The target is a YlbF family regulator from Methanomicrobia.

Target sequence: MRFSKQEKNMKTMRAANIIEKDVILNMDETVAAEMEFYEQILKKFRSKYGDLTEFESKIANAELPEHPNWEKSIEYRNAYEELENLKRIKGVFDWILNSLTQQKHSSESAILQKPLRT

Starting minibinder: DELAELIDELSEEMGDDDEDVKEYYKKEIKDLVEEGNMNGDERKLFKLLFKFLIRHLPGRSIEEIVQLTIVIMQEVIEYDKNQ

Folding the sequences together gives this model.
């Protein structure tokens, strides 16, 4: 099935209307909880091993034994990257929620305004 | 490259039973990447968002999740252009 650009845009807007604010709020809360989990993990890693990049450099420069430090550096790096990914997702959800709030205010102001063509 | 990886991952998540639907959304994603001039960070975000939504919206069809991801990424791309 092939759609024109105009039909694609209307189908896209319909899909966005299917995703309710409550779903986005739940997703935003879920991301925040996962972020806190990784923040605590990273706090423990930073306390024990110091800055991630410096820790990795010491291993690479043989200033620390490769075992077990290399394995720990992988765990540390993975947790860091997971948190950075979650921050990006959180930003998207926060932005969507802000946009929905602005749409809600517009709808309240234009309560007699006709909906977008469906 | 990153586009090929994205398409391969989406194909795995969509399964084999919906080949016509799968091809439709592969084309939609390819068009979004090309027409939106998506940079590498935006392509990575598309993949992250899609995988996150798949994991946390198990009651939604794959079609709904792909459509939602596309809608969100279209808005992100427009926002980035207007910064």
């Amino acid at each position: 099935m092939r759609f024109s650009k105009q039909e694609k845009n209307m189908k896209t807007m319909r899909a966005a209307n299917i995703i309710e604010k409550d779903v986005i709020l739940n997703m935003d809360e879920t991301v925040a909880a996962e972020m806190e989990f990784y923040e605590q993990i990273l706090k423990k890693f930073r306390s024990k091993y110091g800055d991630l990049t410096e820790f990795e450099s010491k291993i690479a420069n043989a200033e620390l034994p490769e075992h077990p430090n290399w394995e720990k550096s992988i765990e540390y790096r993975n947790a860091y990257e997971e948190l950075e990914n979650l921050k990006r997702i959180k930003g998207v959800f926060d932005w969507i929620l802000n946009s929905l709030t602005q749409q809600k205010h517009s709808s309240e102001s234009a309560i007699l305004q006709k909906p977008l063509r469906t | 490259d990153e586009l090929a990886e994205l398409i391969d991952e989406l194909s795995e998540e969509m399964g084999d039973d919906d080949e016509d639907v799968k091809e439709y959304y592969k084309k939609e994603i390819k068009d979004l990447v090309e027409e939106g001039n998506m940079n590498g960070d935006e392509r990575k975000l598309f993949k992250l968002l899609f995988k996150f939504l798949i994991r946390h919206l198990p009651g939604r069809s794959i079609e709904e999740i792909v459509q939602l991801t596309i809608v969100i990424m279209q808005e992100v791309i427009e926002y980035d252009k207007n910064q």

All structures and effects on binding described here are a prediction model's estimates, not measurements.

## Variant 1

The binder's Leu68 rests on target Ile19, while its Glu35 has no steady partner. Glu35Asp with Leu68Tyr: a neutral change, as modelled. Tyr68 still meets Ile19, so the larger ring seems to add little, and the starting design remains the baseline.

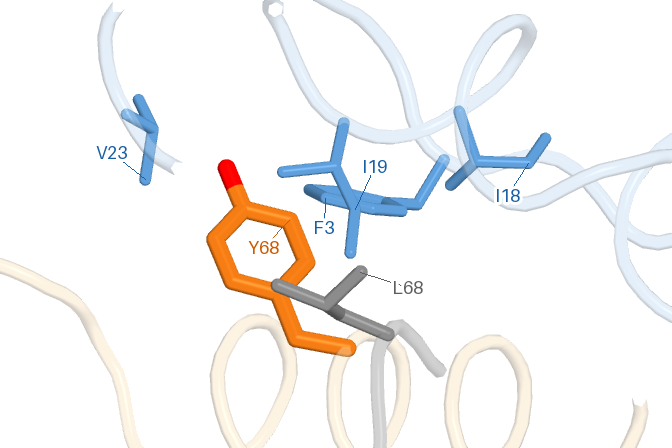
Leu68Tyr, with the old side chain gray, the new one orange, and target Phe3, Ile18, Ile19 and Val23 blue. Here and below, any dashes link polar atoms that lie close in one sampled model; only those that persist from model to model count as bonds in the text.

## Variant 2

Binder Lys44 grazes target Asn85 and Arg88; Asp16, in a binder loop, makes no lasting contact. Upon Asp16Glu and Lys44Phe, the complex is predicted to form more readily. Phe44 lies against Arg88, plausibly replacing charge repulsion with packing, and the shifted pose pairs binder Arg60 with target Glu20. Both mutations join the baseline.

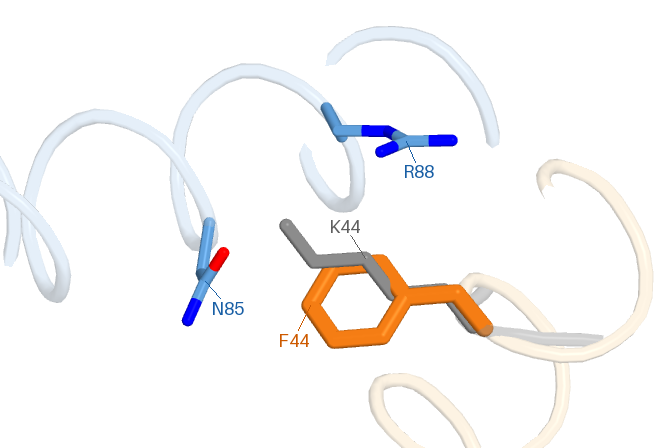
Lys44Phe beside target Asn85 and Arg88, with the old binder overlaid on the new pose.

## Variant 3

Binder Asp41 makes a backbone hydrogen bond to target Arg88. Phe52, also on helix 3, nests among target Met27, Thr30, Val31, Leu86, Ile89 and Phe93. When Asp41Glu and Phe52Arg are applied, predicted binding weakens sharply. Glu41 touches target Thr118, and Arg52 forms salt bridges with target Glu34 and Glu82 but keeps only Ile89 from the pocket. The charge pairs probably cannot repay the lost hydrophobic packing.

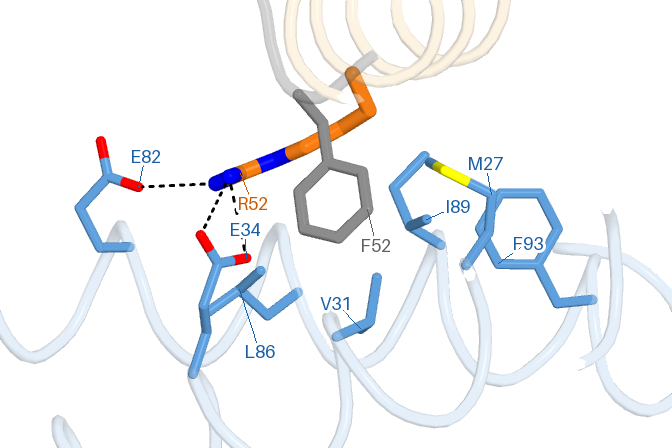
Phe52Arg among target Met27, Glu34, Glu82, Ile89 and Phe93.

## Variant 4

Binder Leu48 touches target Asn85 and Ile89, while binder His56 rests on target Met27 and Thr30 and hydrogen-bonds to Glu34. Leu48Asp with His56Met: a much worse binder, by prediction. Asp48 hydrogen-bonds to Asn85 but leaves Ile89, and Met56 keeps its packing without the Glu34 bond. Either loss could matter.

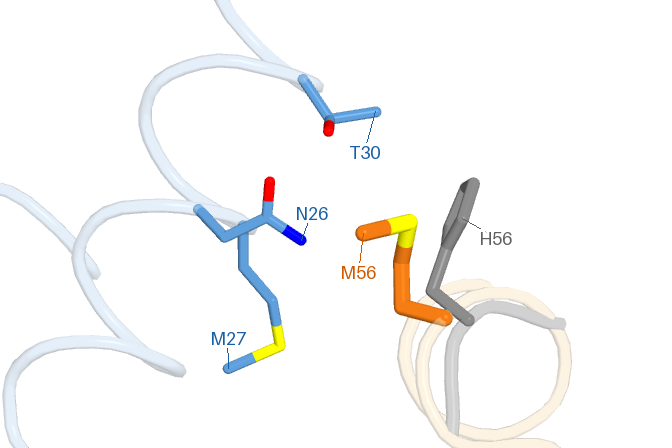
His56Met near target Asn26, Met27 and Thr30, with the old binder overlaid on the new pose.

## Variant 5

Binder Phe44 leans on target Arg88, and binder Phe52 fills the hydrophobic pocket. Upon Phe44Lys and Phe52Gln, the complex is expected to form far less readily. Lys44 only brushes target Asn85, and Gln52 skims target Met27, Val31 and Glu34. Removing both rings likely strips helix 3 of much of its grip.

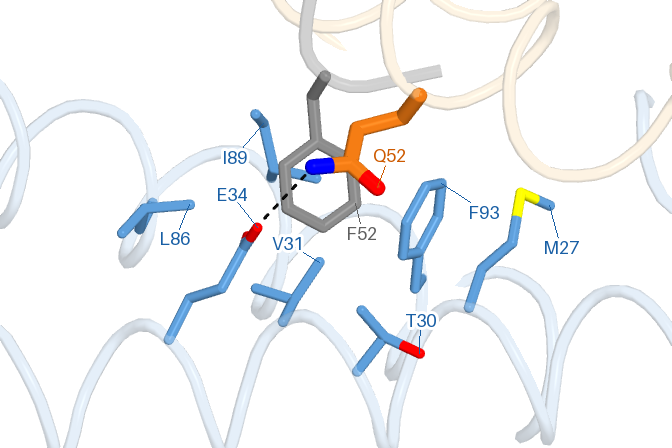
Phe52Gln among target Met27, Val31, Glu34 and Phe93.

## Variant 6

Phe52Trp enlarges the binder's pocket residue, and Asn82Val changes one with no steady contact. When both are applied, modelled binding should persist about unchanged. Trp52 keeps every pocket partner except target Leu86 and hydrogen-bonds to target Glu34, though binder Arg60 loses its salt bridge. A larger aromatic appears tolerated, but the baseline stays.

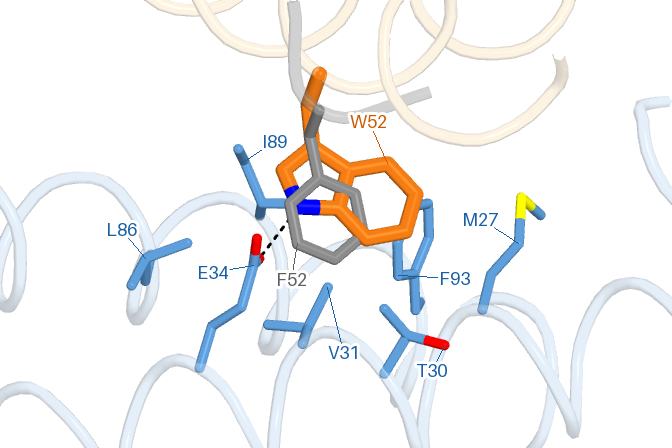
Phe52Trp among target Met27, Glu34, Leu86, Ile89 and Phe93.

## Variant 7

Binder Phe52 spans the pocket, and Val76 on helix 4 touches target Val92. Phe52Leu with Val76Met: a worse binder, as computed. Met76 adds target Arg88, but Leu52 loses target Leu86 and Ile89, and binder His56 trades its hydrogen bond from target Glu34 to Thr30. Leucine may be too small to bridge the pocket.

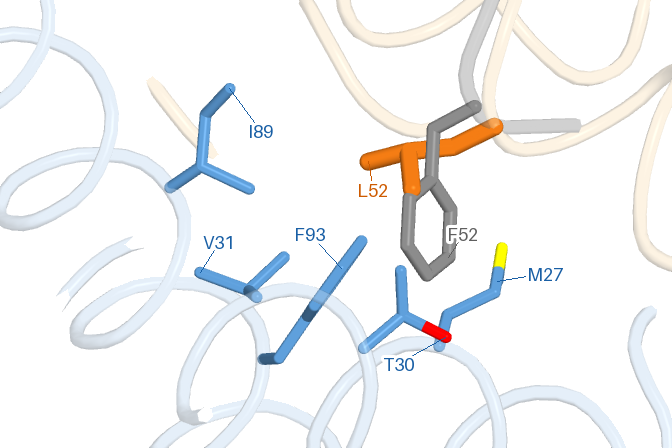
Phe52Leu near target Met27, Val31, Ile89 and Phe93, with the old binder overlaid on the new pose.

## Variant 8

Binder His56 engages target Met27, Thr30 and Glu34, whereas binder Glu75 hardly reaches target Trp95. Upon His56Arg and Glu75Trp, the complex is predicted to form less readily. Arg56 forms a salt bridge with Glu34 but leaves Thr30, and Trp75 covers target Trp95, Ile96 and Ser99. These mostly richer contacts do not explain the decline.

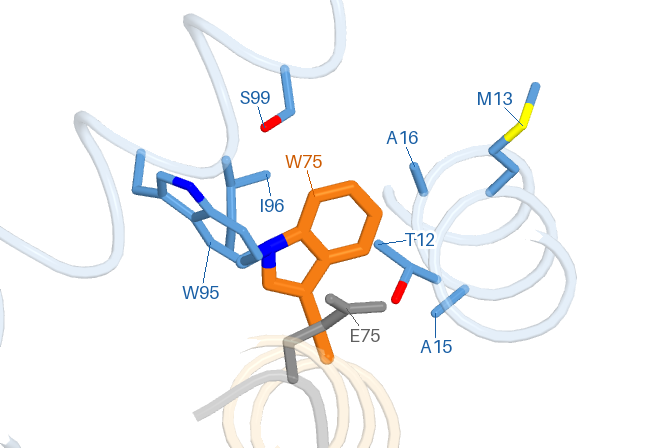
Glu75Trp near target Ala15, Trp95, Ile96 and Ser99.

## Variant 9

Binder Leu48 sits on target Asn85 and Ile89, and binder His56 bonds to target Glu34. When Leu48Met and His56Arg are applied, binding is expected to weaken greatly. Arg56 pairs with Glu34 and retains target Met27 and Thr30, while Met48 keeps only Asn85. Losing Ile89 may contribute, although neither mutation is tested alone.

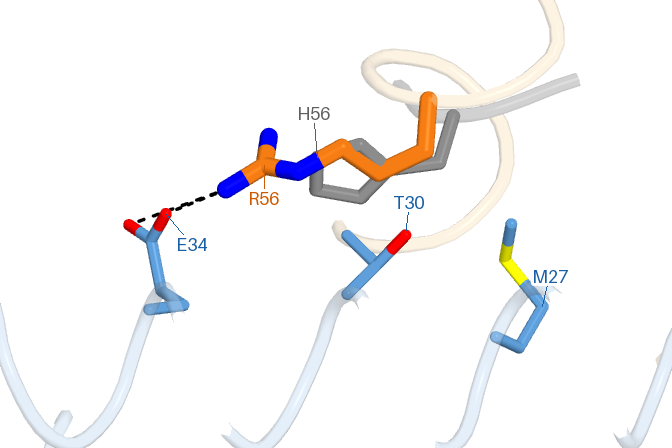
His56Arg beside target Met27, Thr30 and Glu34.

## Variant 10

Binder Leu48 contacts target Asn85 and Ile89, and binder Ile72 meets target Ile96. Leu48Glu with Ile72Val: a predicted loss of affinity. Val72 still reaches Ile96, while Glu48, like aspartate earlier, hydrogen-bonds to Asn85 and abandons Ile89. A polar bond seems a poor substitute for that nonpolar contact.

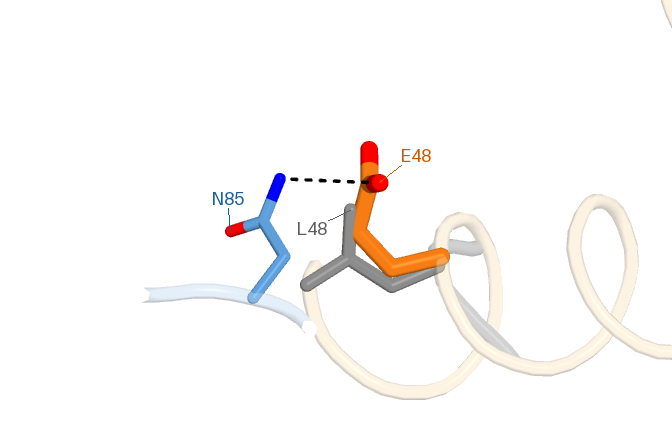
Leu48Glu beside target Asn85, with the old binder overlaid on the new pose.

## Variant 11

Leu48Lys places a positive charge at the binder's contact with target Asn85 and Ile89; Glu78Ile alters a position without a steady partner. Upon these mutations, the modelled complex forms less readily. Lys48 holds only Asn85, and Ile78 gains nothing. Charge of either sign appears ill suited to position 48.

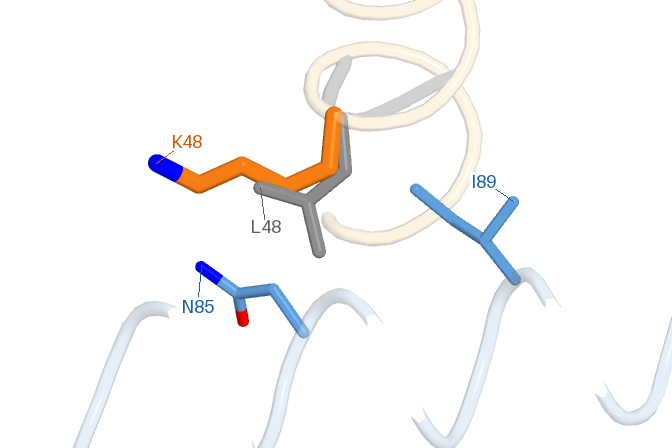
Leu48Lys near target Asn85 and Ile89, with the old binder overlaid on the new pose.

## Variant 12

The binder's Phe52 occupies the pocket, while its Asp80 has no stable contact. When Phe52Asn and Asp80Asn are applied, predicted binding weakens. Asn52 touches only target Ile89, and Asn80 stays unengaged. A short amide probably leaves the nonpolar pocket largely empty.

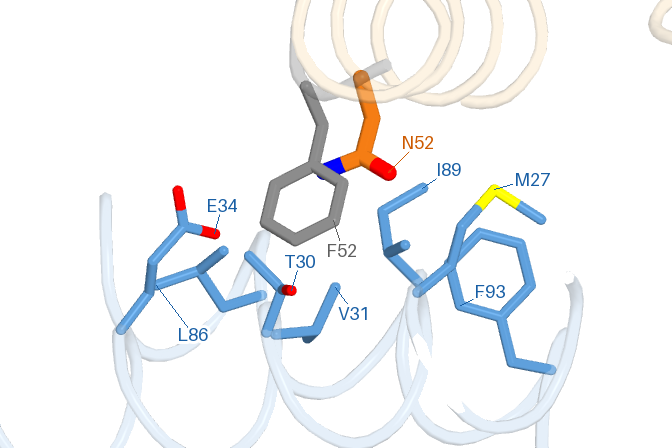
Phe52Asn among target Met27, Val31, Ile89 and Phe93.

## Variant 13

Binder Phe52 lies across the pocket, and binder Glu75 grazes target Trp95. Phe52Leu with Glu75Thr: a much worse binder, as modelled. Thr75 settles against Trp95, but Leu52 retains only target Ile89. An underfilled pocket is a likely cause, though threonine may share the blame.

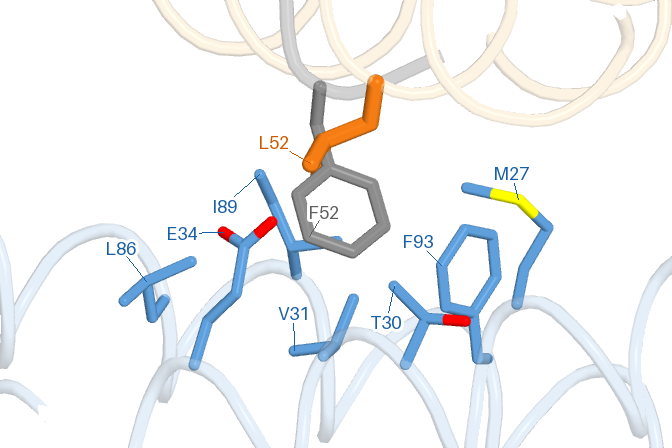
Phe52Leu among target Met27, Leu86, Ile89 and Phe93.

## Variant 14

Phe52Leu again replaces the ring in the pocket, now with Val71Ile at the binder's contact with target Ala15 and Ile19. Upon this pairing, the complex is expected to form less readily. Leu52 misses target Leu86 and Ile89, and Ile71 moves to target Arg14. Three setbacks with different companions suggest that hydrophobicity alone is insufficient at position 52.

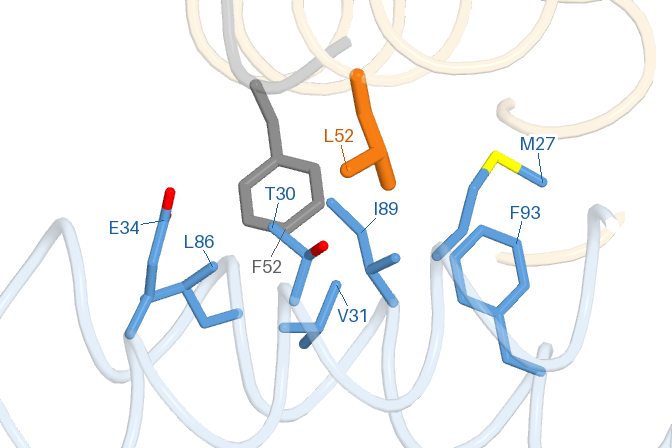
Phe52Leu among target Met27, Thr30, Val31 and Phe93.

## Variant 15

Binder Leu48 touches target Asn85 and Ile89, and binder Tyr79 touches target Trp95 and Pro115. When Leu48Ile and Tyr79Arg are applied, binding is predicted to strengthen. Ile48 keeps both partners, and Arg79 stays on Trp95. Isoleucine's branching may fit better, or arginine may favor the aromatic face, but the contacts cannot settle this. Both mutations enter the baseline.

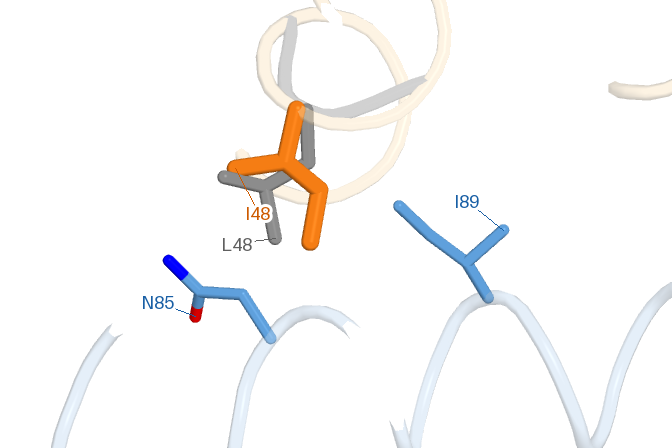
Leu48Ile beside target Asn85 and Ile89, with the old binder overlaid on the new pose.

## Variant 16

Binder Leu53 and His56 share target Met27, with His56 also meeting target Thr30 and Glu34. Leu53Phe with His56Arg: computed to be roughly neutral. Phe53 adds target Phe93, while Arg56 has only a salt bridge to Glu34, which binder Arg55 gives up. Gains and losses may cancel, and the baseline stands.

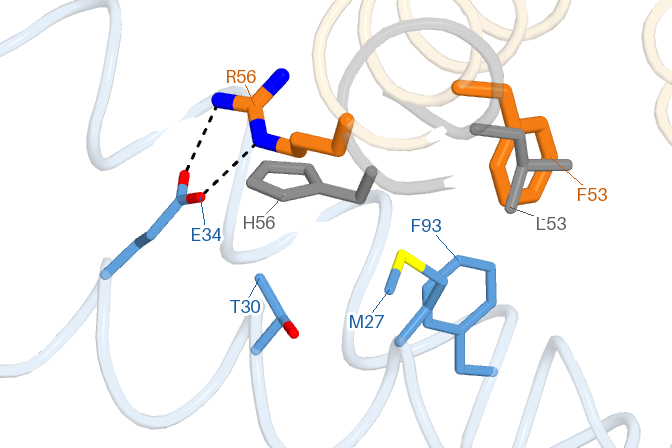
His56Arg and Leu53Phe near target Met27, Thr30, Glu34 and Phe93.

## Variant 17

The binder's Tyr24, on helix 2, lacks a steady contact, whereas its Phe52 fills the pocket. Upon Tyr24Arg and Phe52Gln, the predicted complex forms far less readily. Arg24 finds no partner, and Gln52 touches only target Ile89. A new salt bridge from binder Asp41 to target Arg88 apparently cannot offset the lost packing.

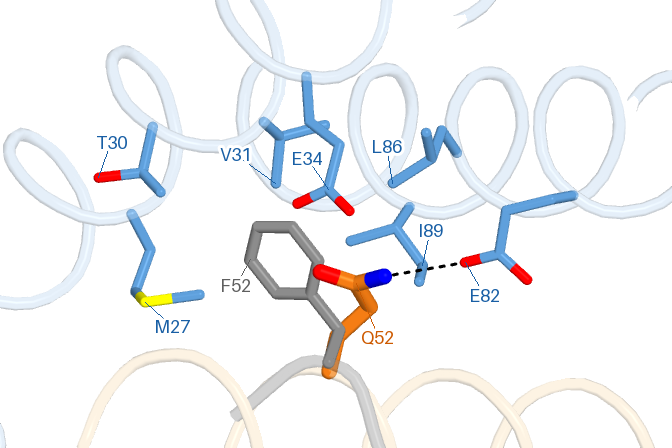
Phe52Gln among target Met27, Val31, Leu86 and Ile89.

## Variant 18

Binder Ile48 rests on target Asn85 and Ile89; binder Glu28 has no lasting partner. When Glu28Asp and Ile48Phe are applied, binding is expected to weaken. Asp28 remains unengaged. Phe48 adds target Glu82 and Leu86, but binder Phe52 loses target Ile89 and Phe93, suggesting that the new ring crowds its neighbor one helical turn away.

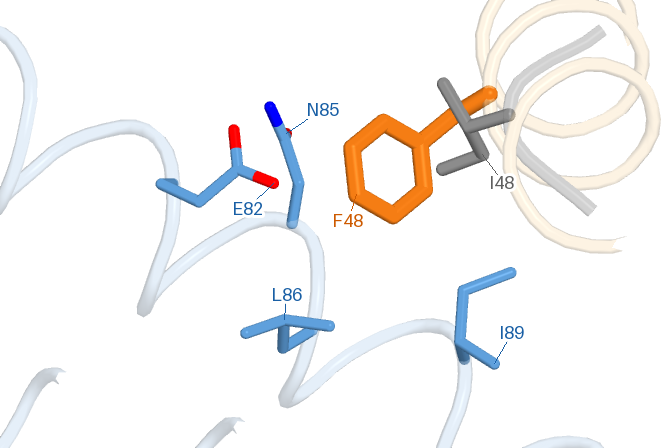
Ile48Phe among target Glu82, Asn85, Leu86 and Ile89.

## Variant 19

On binder helix 4, Val71 touches target Ile19 and Glu75 touches target Trp95. Val71Ala with Glu75Leu: a better binder, by prediction. Ala71 nestles against target Ala15, Ile18 and Ile19, while Leu75 spans Ile19 and Trp95. The smaller residue may let the helix approach as leucine covers nonpolar surface. Both mutations are kept, their separate effects unknown.

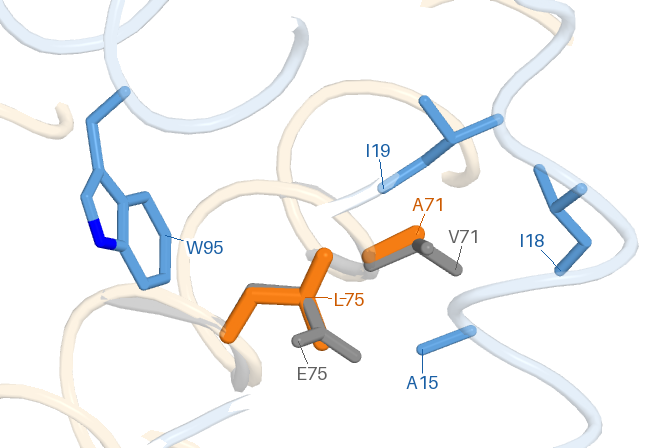
Glu75Leu and Val71Ala near target Ala15, Ile18, Ile19 and Trp95, with the old binder overlaid on the new pose.

## The resulting design

Variant 19 is the overall best, predicted to bind far better than the start and with a confidently modelled interface. It carries Asp16Glu, Lys44Phe, Leu48Ile, Val71Ala, Glu75Leu and Tyr79Arg.

Final sequence: DELAELIDELSEEMGEDDEDVKEYYKKEIKDLVEEGNMNGDERFLFKILFKFLIRHLPGRSIEEIVQLTIAIMQLVIERDKNQ

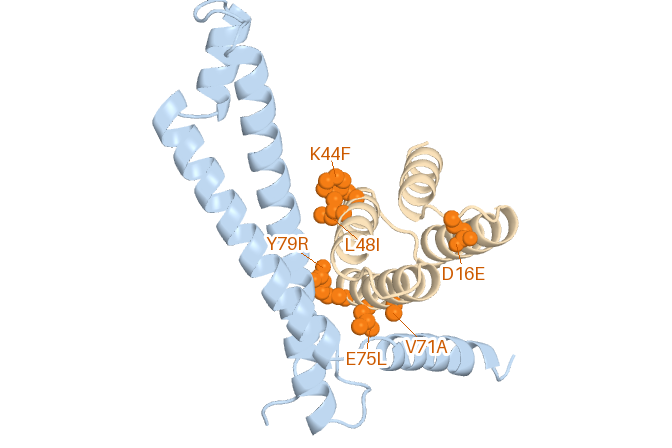
The final complex, with the target pale blue, the binder pale orange and the mutated side chains as orange spheres.

## What the predictions favor

Binder helices 3 and 4 carry the interface. Because mutations come in pairs, preferences at single positions are inferences. The clearest is for a large aromatic at 52, filling the pocket between target Met27, Val31, Ile89 and Phe93. Beside it, the predictions favor isoleucine or leucine at 48 against target Ile89, and phenylalanine at 44 against target Arg88. Binder Arg55 and His56 complement target Glu34, and binder Arg60 pairs with target Glu20.

On helix 4, the favored combination is a small residue at 71 near target Ile19, with leucine at 75 and arginine at 79 on target Trp95. Nonpolar residues at 72 and 76 cover target Ile96 and Val92.

The predictions argue against smaller aliphatic, polar or charged residues at 52, and against charges, methionine or phenylalanine at 48. No variant that trades hydrophobic packing at these two positions for a hydrogen bond or salt bridge improves modelled binding.